# Reshaping an antibody interface against ribosomal protein uL18

The target was uL18, a protein of the large ribosomal subunit of Sorangium cellulosum. The site lay across its β-strands and adjoining loops and helices, where aromatic and aliphatic side chains sat among basic ones.

Target sequence: MGMKIVGRERRKLRIRKKVEGTPERPRLSVFRSSKHIYAQVIDDVSGKTLAHASTLSKDLKGSLDEDNKVEAAKKVGALIARICKERQIDKVVFDRNGYLYHGRVSALAQAAREAGLDF

Starting antibody Fv: VH: EVQLVQSGAEVKKPGASVKVSCKASGYDLDDYVMHWVRQAPGQGLEWIGGIIPAFGKTYYRRKFQGRVTMTADTSTSTVYMELSSLRSEDTAVYYCARVLEPTFNWQDPIAYWGQGTLVTVSS VL: DVQVTQSPSSLSASVGDRVTITCRSSQSLLDFSGKNRLSWYLHKPGKAPQLLIYDASNRASGVPDRFSGSGSGTDFTLTISSLQPEDFATYYCLQSAFLQNTFGQGTKVEIK

Predicted structure:
Amino acid sequence: MGMKIVGRERRKLRIRKKVEGTPERPRLSVFRSSKHIYAQVIDDVSGKTLAHASTLSKDLKGSLDEDNKVEAAKKVGALIARICKERQIDKVVFDRNGYLYHGRVSALAQAAREAGLDF
Amino acid sequence: EVQLVQSGAEVKKPGASVKVSCKASGYDLDDYVMHWVRQAPGQGLEWIGGIIPAFGKTYYRRKFQGRVTMTADTSTSTVYMELSSLRSEDTAVYYCARVLEPTFNWQDPIAYWGQGTLVTVSS
Amino acid sequence: DVQVTQSPSSLSASVGDRVTITCRSSQSLLDFSGKNRLSWYLHKPGKAPQLLIYDASNRASGVPDRFSGSGSGTDFTLTISSLQPEDFATYYCLQSAFLQNTFGQGTKVEIK
């Protein structure tokens, strides 16, 4: 007779997961709010932010005016990947910070991958 | 203009907690990083940590990790800092301070300061 | 973690003097965007700190021209070209290149 793993056990498993970046594979961390989406690339060993992009980025100023939030998320994803490429960052580990992988979060991640970021 | 108005002075006993509020006006709280800084009597400025209110993302000085909690209520445009397990060494003026640019970048300079909140910890 | 040391700890000067304060970091403060993440603040007793210089050399809005910042990497300087009576204060540098932000210990400028 088998038992399902439900509720509390799933939460325990999720609580134990922690994503950390290294100099060789820094952490691409994503956050979203009702107005904004933000991506940053962190070397958790040194404690430095290596790149960042958001709906507030000057490189996107004016280009988001008619976008829905998913389209804006794609532009942020492409931007963070371009900045990473310029800075010789090819590989990251993705940290969705507990957000589900869909909507704006997945749109950002897919755009970053399409722009050449390996994760 | 940009204003950061902090809660009033507090007197606490060792082992207690204190929660200082910082009400922002003149800008959208959700667009900026907010830091907390303190100055103990006769000492220099000490960075405590910061929060990105839009996302609830926090980062704390290692010395305070486990004792400090920063939160934000964007509906009231207010940021909070709570410090627990108080000791006499925590007697200080506590400042909230907003960064200059709306970029969510933690490296941006601190620019606008609240008036400060004196927290006194004594037996 | 990153140490930031100011020099001198205090100084006495007359109105009209040129004052130089240095800030030395144990690690480079140049970030990947090409900015040196070092700021200077003025702090008087009973008042909130005031931003003077950001990103090593940019004067904040409303700050008089007599204040200037220079330096890169690990060595930074705040210069007050002609000290005024209102410049009596303690000055702090702050590094924000690392997530663990660090203030220098301060430099007290006393007016003779």

Binder residues are labelled VH or VL and numbered sequentially along each chain, not by an antibody scheme. All structures and effects on binding described here came from computational prediction, not laboratory measurement. Each variant was compared with the parent sequence, the best design so far, and its mutations were carried forward only if it became the new parent.

## The VL loops near target Arg87 and Lys48

Valine in place of VL Leu30, with arginine in place of VL Phe32, made predicted binding worse. Position 30 only grazed target Lys48 either way. The arginine kept the ring's contacts with target Leu50 and Arg87 and added a hydrogen bond to the Arg87 backbone, but a positive charge may have suited this basic patch poorly.

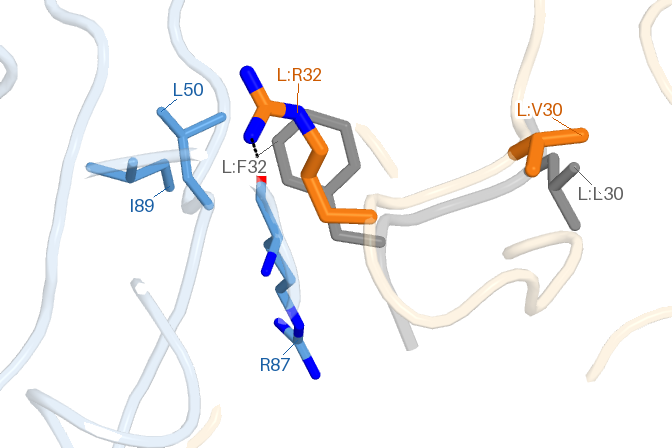
Arginine in place of VL Phe32 and valine in place of VL Leu30, with old side chains gray, new ones orange, and target Leu50, Arg87 and Ile89 blue. Each close-up shows one of several predicted models, with close polar atoms joined by dashes; the description keeps to bonds found in a majority of the models.

The variant with arginine in place of VL Ser33 and isoleucine in place of VL Ala97 performed worse than the parent in the model. Serine had brushed target Arg87, and arginine added only glancing contacts with target Asp59 and Ile83. Isoleucine lay closer against target Lys48 than alanine had, yet offered nothing to complement its charge.

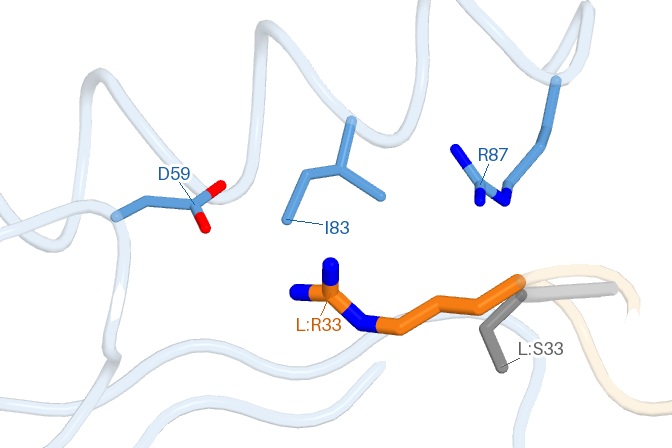
Arginine in place of VL Ser33, with target Asp59, Ile83 and Arg87.

## CDR-H3 and its neighbours over the strands

With tyrosine in place of VH Trp106, predicted affinity rose, and this variant became the parent. Tryptophan had skimmed target Gln40, whereas tyrosine made no lasting contact. VH Tyr59 gained a hydrogen bond to that glutamine, so the smaller ring may have helped indirectly.

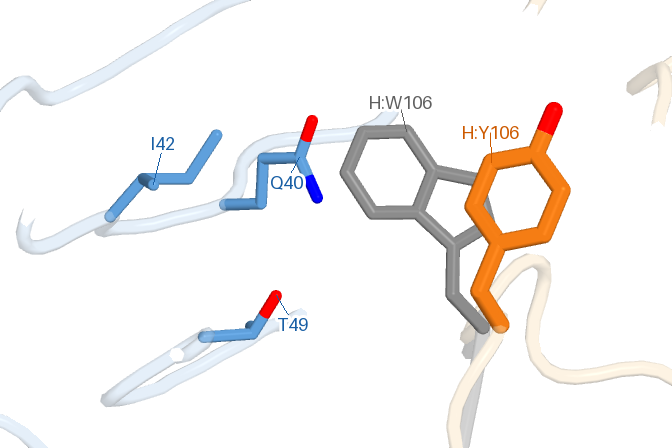
Tyrosine in place of VH Trp106, with target Gln40, Ile42 and Thr49.

Glutamate in place of VH Asp31 and tyrosine in place of VH Phe104 improved modelled binding, and both were kept. Tyrosine, like phenylalanine, rested against target His36, Tyr38, Ser54 and Leu56, its backbone hydrogen-bonded to Tyr38. Glutamate still met target Leu56 but lost aspartate's salt bridge to Lys35 and hydrogen bond to His36. VH Asp28 also lost its bridge to target Lys35. These contacts did not explain the gain.

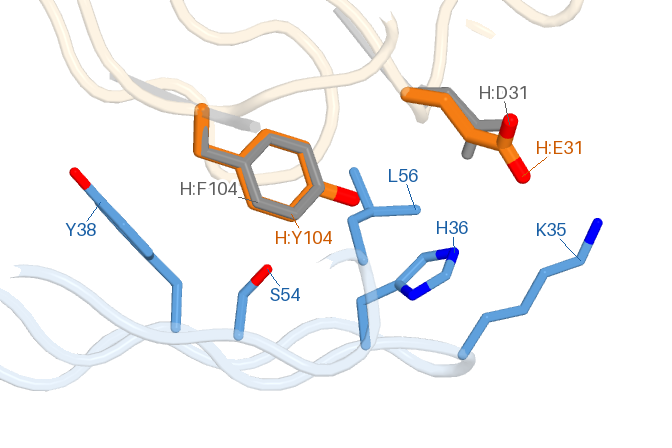
Tyrosine in place of VH Phe104 and glutamate in place of VH Asp31, with target Lys35, His36, Tyr38, Ser54 and Leu56.

A variant with lysine in place of VH Tyr104, glycine in place of VH Asn105, tyrosine in place of VL Phe32 and arginine in place of VL Leu99 was predicted to perform far worse. It could not be placed reliably on the target. In the parent, VH Asn105 had hydrogen-bonded to target His52, and VL Leu99 had paired backbones with target Gly47. Removing the central ring and the asparagine while adding two positive charges near a basic surface was plausibly too disruptive.

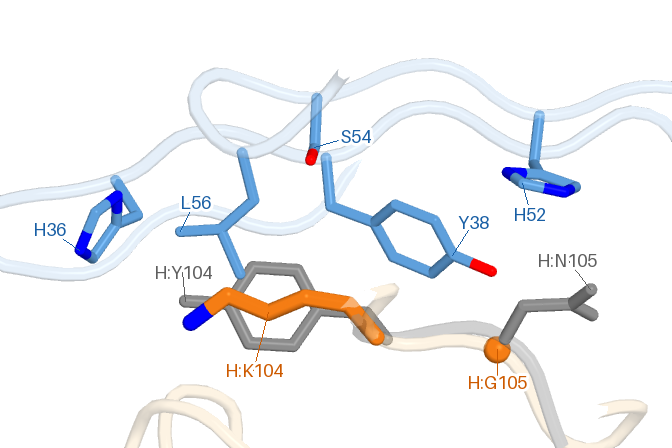
Lysine in place of VH Tyr104 and glycine in place of VH Asn105, laid onto the parent's pose, with target His36, Tyr38, His52, Ser54 and Leu56.

Next came leucine in place of VH Lys57 and tryptophan in place of VH Tyr106. Computed affinity rose, giving a new parent. Leucine lay against target Phe31 as lysine had, but without the charge, and the restored tryptophan now hydrogen-bonded to target Gln40. VH Ile52 reached target Tyr38 and VL Leu99 reached target Ile42, while VH Tyr104 left target His36. Since tyrosine had earlier beaten tryptophan, leucine seemed the likelier contributor, though it was never tested alone.

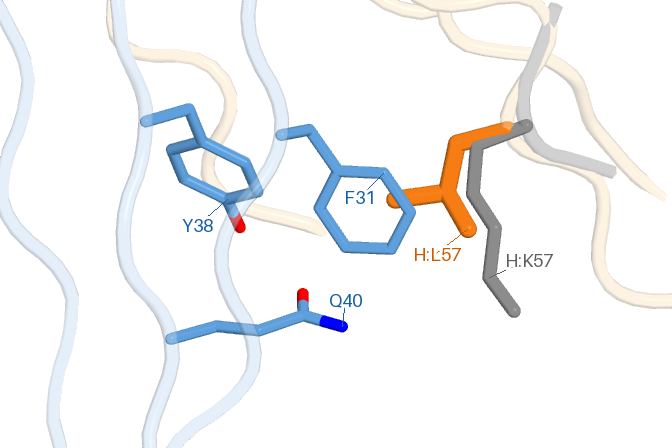
Leucine in place of VH Lys57, with target Phe31, Tyr38 and Gln40.

Phenylalanine in place of VH Tyr104 made little difference to predicted binding, so tyrosine stayed. The ring kept its contacts and regained target His36, while VH Ile52 slipped off target Tyr38. The hydroxyl appeared dispensable.

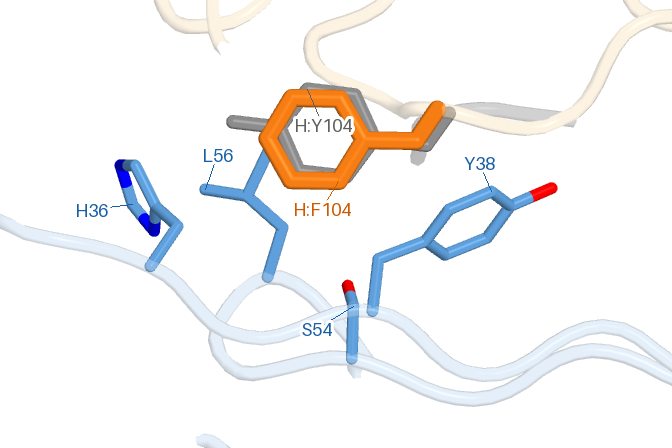
Phenylalanine in place of VH Tyr104, with target His36, Tyr38, Ser54 and Leu56.

With serine in place of VH Trp106 and histidine in place of VL Phe98, the binder was predicted to perform worse. Serine lost the hydrogen bond to target Gln40 and scarcely reached Thr49, and VH Ile52 again left target Tyr38. Histidine stayed against target Lys48 and added a hydrogen bond to the Ser46 backbone. Losing aromatic bulk at VH 106 may have outweighed that bond, but either mutation could have been responsible.

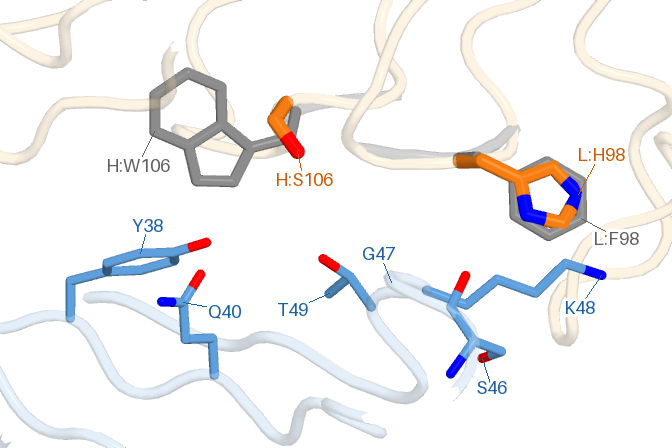
Histidine in place of VL Phe98 and serine in place of VH Trp106, with target Tyr38, Gln40 and Ser46 through Thr49.

Serine in place of VH Asp108 left expected affinity about level and was not adopted. Neither side chain engaged the target steadily. Elsewhere, VH Tyr104 gained contact with target His36 as VH Ile52 lost target Tyr38.

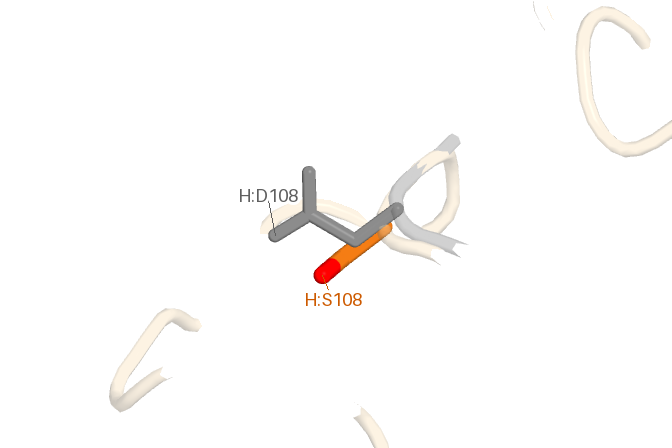
Serine in place of VH Asp108, with no target residue near enough to draw.

Aspartates in place of VH Glu101 and Pro102, leucine in place of VH Tyr104 and isoleucine in place of VL Leu99 left modelled binding much the same, and the parent stood. Neither aspartate held the target, ending a salt bridge to Lys58 and a faint contact with Leu56. Leucine retained target Tyr38 and Leu56 but not Ser54, and isoleucine retained target Gly47 but not Ile42. Hydrogen bonds to target His52 and Gln40 disappeared, while VH Thr103 gained one to the target Leu56 backbone. Why so many losses were tolerated was unclear.

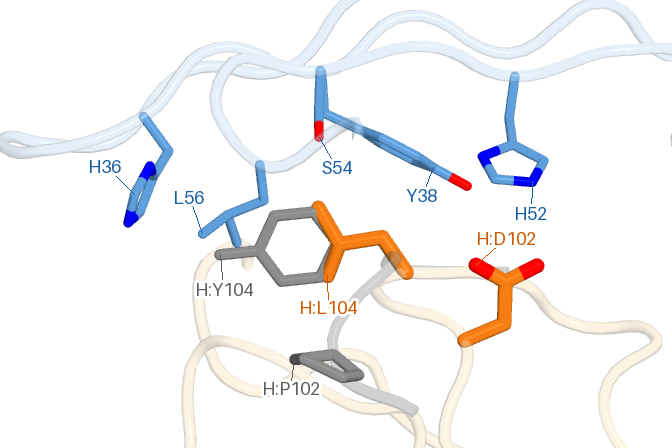
Leucine in place of VH Tyr104 and aspartate in place of VH Pro102, with target His36, Tyr38, His52, Ser54 and Leu56.

## Across the interface, from CDR-H2 to the VL loops

The variant with threonine in place of VH Phe55 and glutamine in place of VL Phe98 fared far worse in the prediction, which yielded no trustworthy binding arrangement. VH Phe55 had nestled among target Phe31, Arg32, Ser33, His36 and Tyr38, while VL Phe98 had covered target Lys48. Smaller polar side chains probably could not replace that packing, though the two losses were not separated.

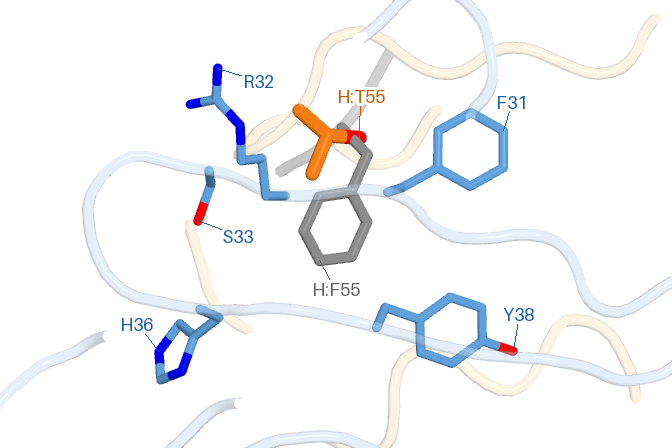
Threonine in place of VH Phe55, with target Phe31, Arg32, Ser33, His36 and Tyr38.

Another variant carried isoleucine in place of VH Val99, phenylalanine in place of VH Tyr104, serine in place of VH Asp108 and aspartate in place of VL Ala97. Predicted affinity rose, and all four entered the parent sequence. Where alanine had hardly reached target Lys48, aspartate lay against it and formed a salt bridge. Phenylalanine recovered target His36, VH Ile52 lost target Tyr38, and VH 99 and 108 made no stable target contact. The mutations at 104 and 108 had each been neutral alone, making the salt bridge a plausible cause, although VH Ile99 or the combination could have contributed.

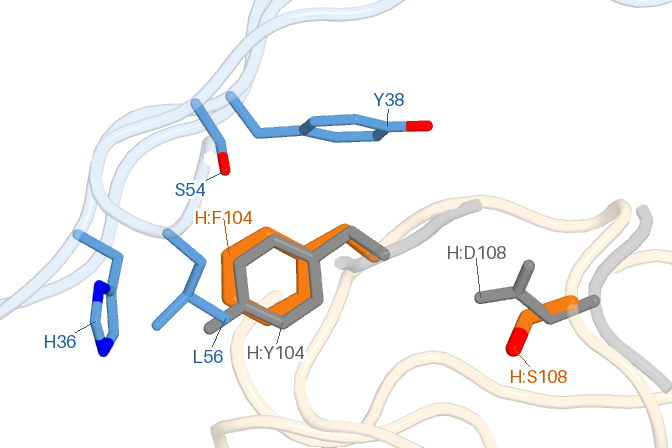
Phenylalanine in place of VH Tyr104 and serine in place of VH Asp108, with target His36, Tyr38, Ser54 and Leu56.

Methionine in place of VH Pro102 and tyrosine in place of VH Phe104 made no clear difference to computed binding and were dropped. Methionine met target Leu56 more fully than proline had, without evident benefit, and the two rings made the same contacts.

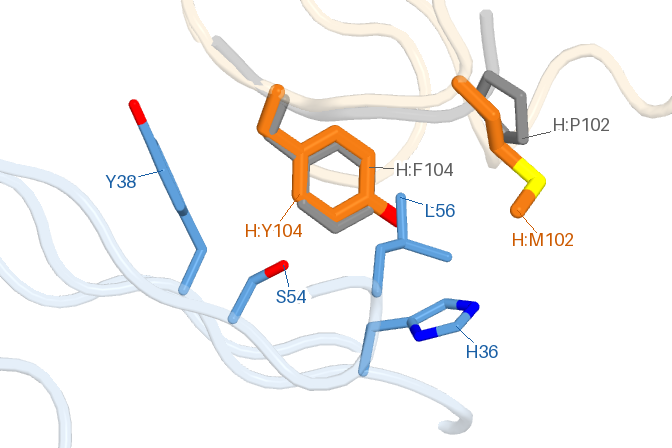
Tyrosine in place of VH Phe104 and methionine in place of VH Pro102, with target His36, Tyr38, Ser54 and Leu56.

The variant with asparagine in place of VH Asp28, tyrosine in place of VH Phe55, phenylalanine in place of VL Leu30 and tyrosine in place of VL Phe32 performed far worse in the model. Asparagine gave up the salt bridge to target Lys35, which the parent had regained, and VL Leu99 lost target Ile42. VL Phe30 gained a backbone hydrogen bond to target Lys48, and both tyrosines kept their predecessors' contacts. The lost charge or poorly accommodated hydroxyls may have mattered, but the contacts did not fully explain so large a drop.

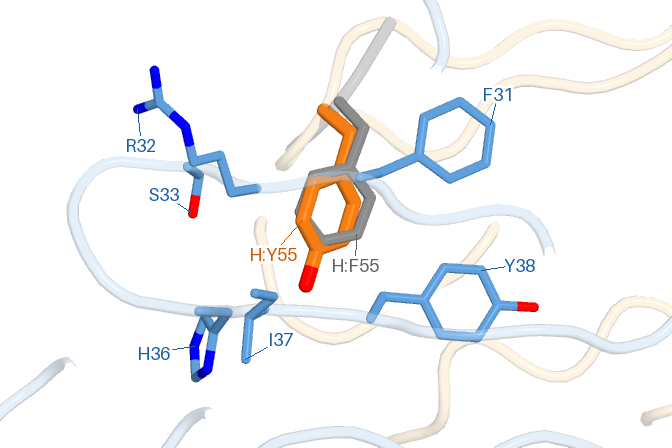
Tyrosine in place of VH Phe55, with target Phe31, Arg32, Ser33, His36, Ile37 and Tyr38.

## The whole interface

The best design carried VH Glu31, Leu57, Ile99 and Ser108 with VL Asp97, and was predicted to bind far better than the starting antibody. VH Phe104 and Trp106 had both returned to their starting identities.

Final sequence: VH: EVQLVQSGAEVKKPGASVKVSCKASGYDLDEYVMHWVRQAPGQGLEWIGGIIPAFGLTYYRRKFQGRVTMTADTSTSTVYMELSSLRSEDTAVYYCARILEPTFNWQSPIAYWGQGTLVTVSS VL: DVQVTQSPSSLSASVGDRVTITCRSSQSLLDFSGKNRLSWYLHKPGKAPQLLIYDASNRASGVPDRFSGSGSGTDFTLTISSLQPEDFATYYCLQSDFLQNTFGQGTKVEIK

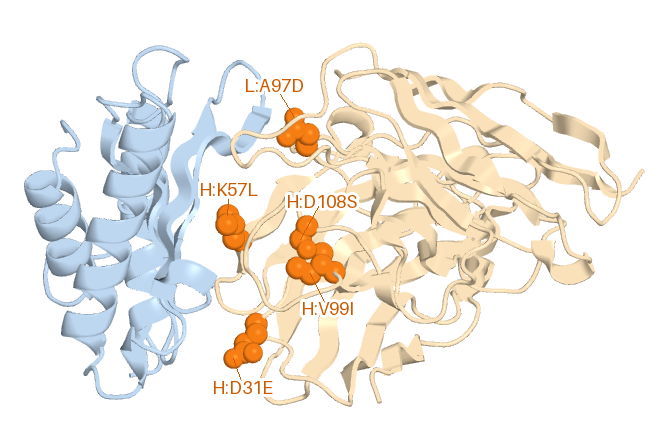
The final complex, with the target pale blue, the binder pale orange and side chains that differ from the start as orange spheres.

The predictions favored a hydrophobic centre: phenylalanine at VH 55 and leucine at VH 57 around target Phe31, and phenylalanine or tyrosine at VH 104 against target Tyr38 and Leu56, where leucine was also tolerated in one combination. VH Asn105 and Trp106 supplied hydrogen bonds to target His52 and Gln40. VL Phe32 covered target Leu50 and Arg87, while VL Phe98 and Leu99 lay along target Lys48 and Gly47.

Around this centre, the favored design paired acids with lysines: VH Asp28 with target Lys35, VL Asp97 with target Lys48 and, apparently less critically, VH Glu101 with target Lys58. The predictions argued against adding positive charge near this basic site or making the contacting phenylalanines at VH 55, VL 32 and VL 98 more polar, although both cautions came from variants with several mutations.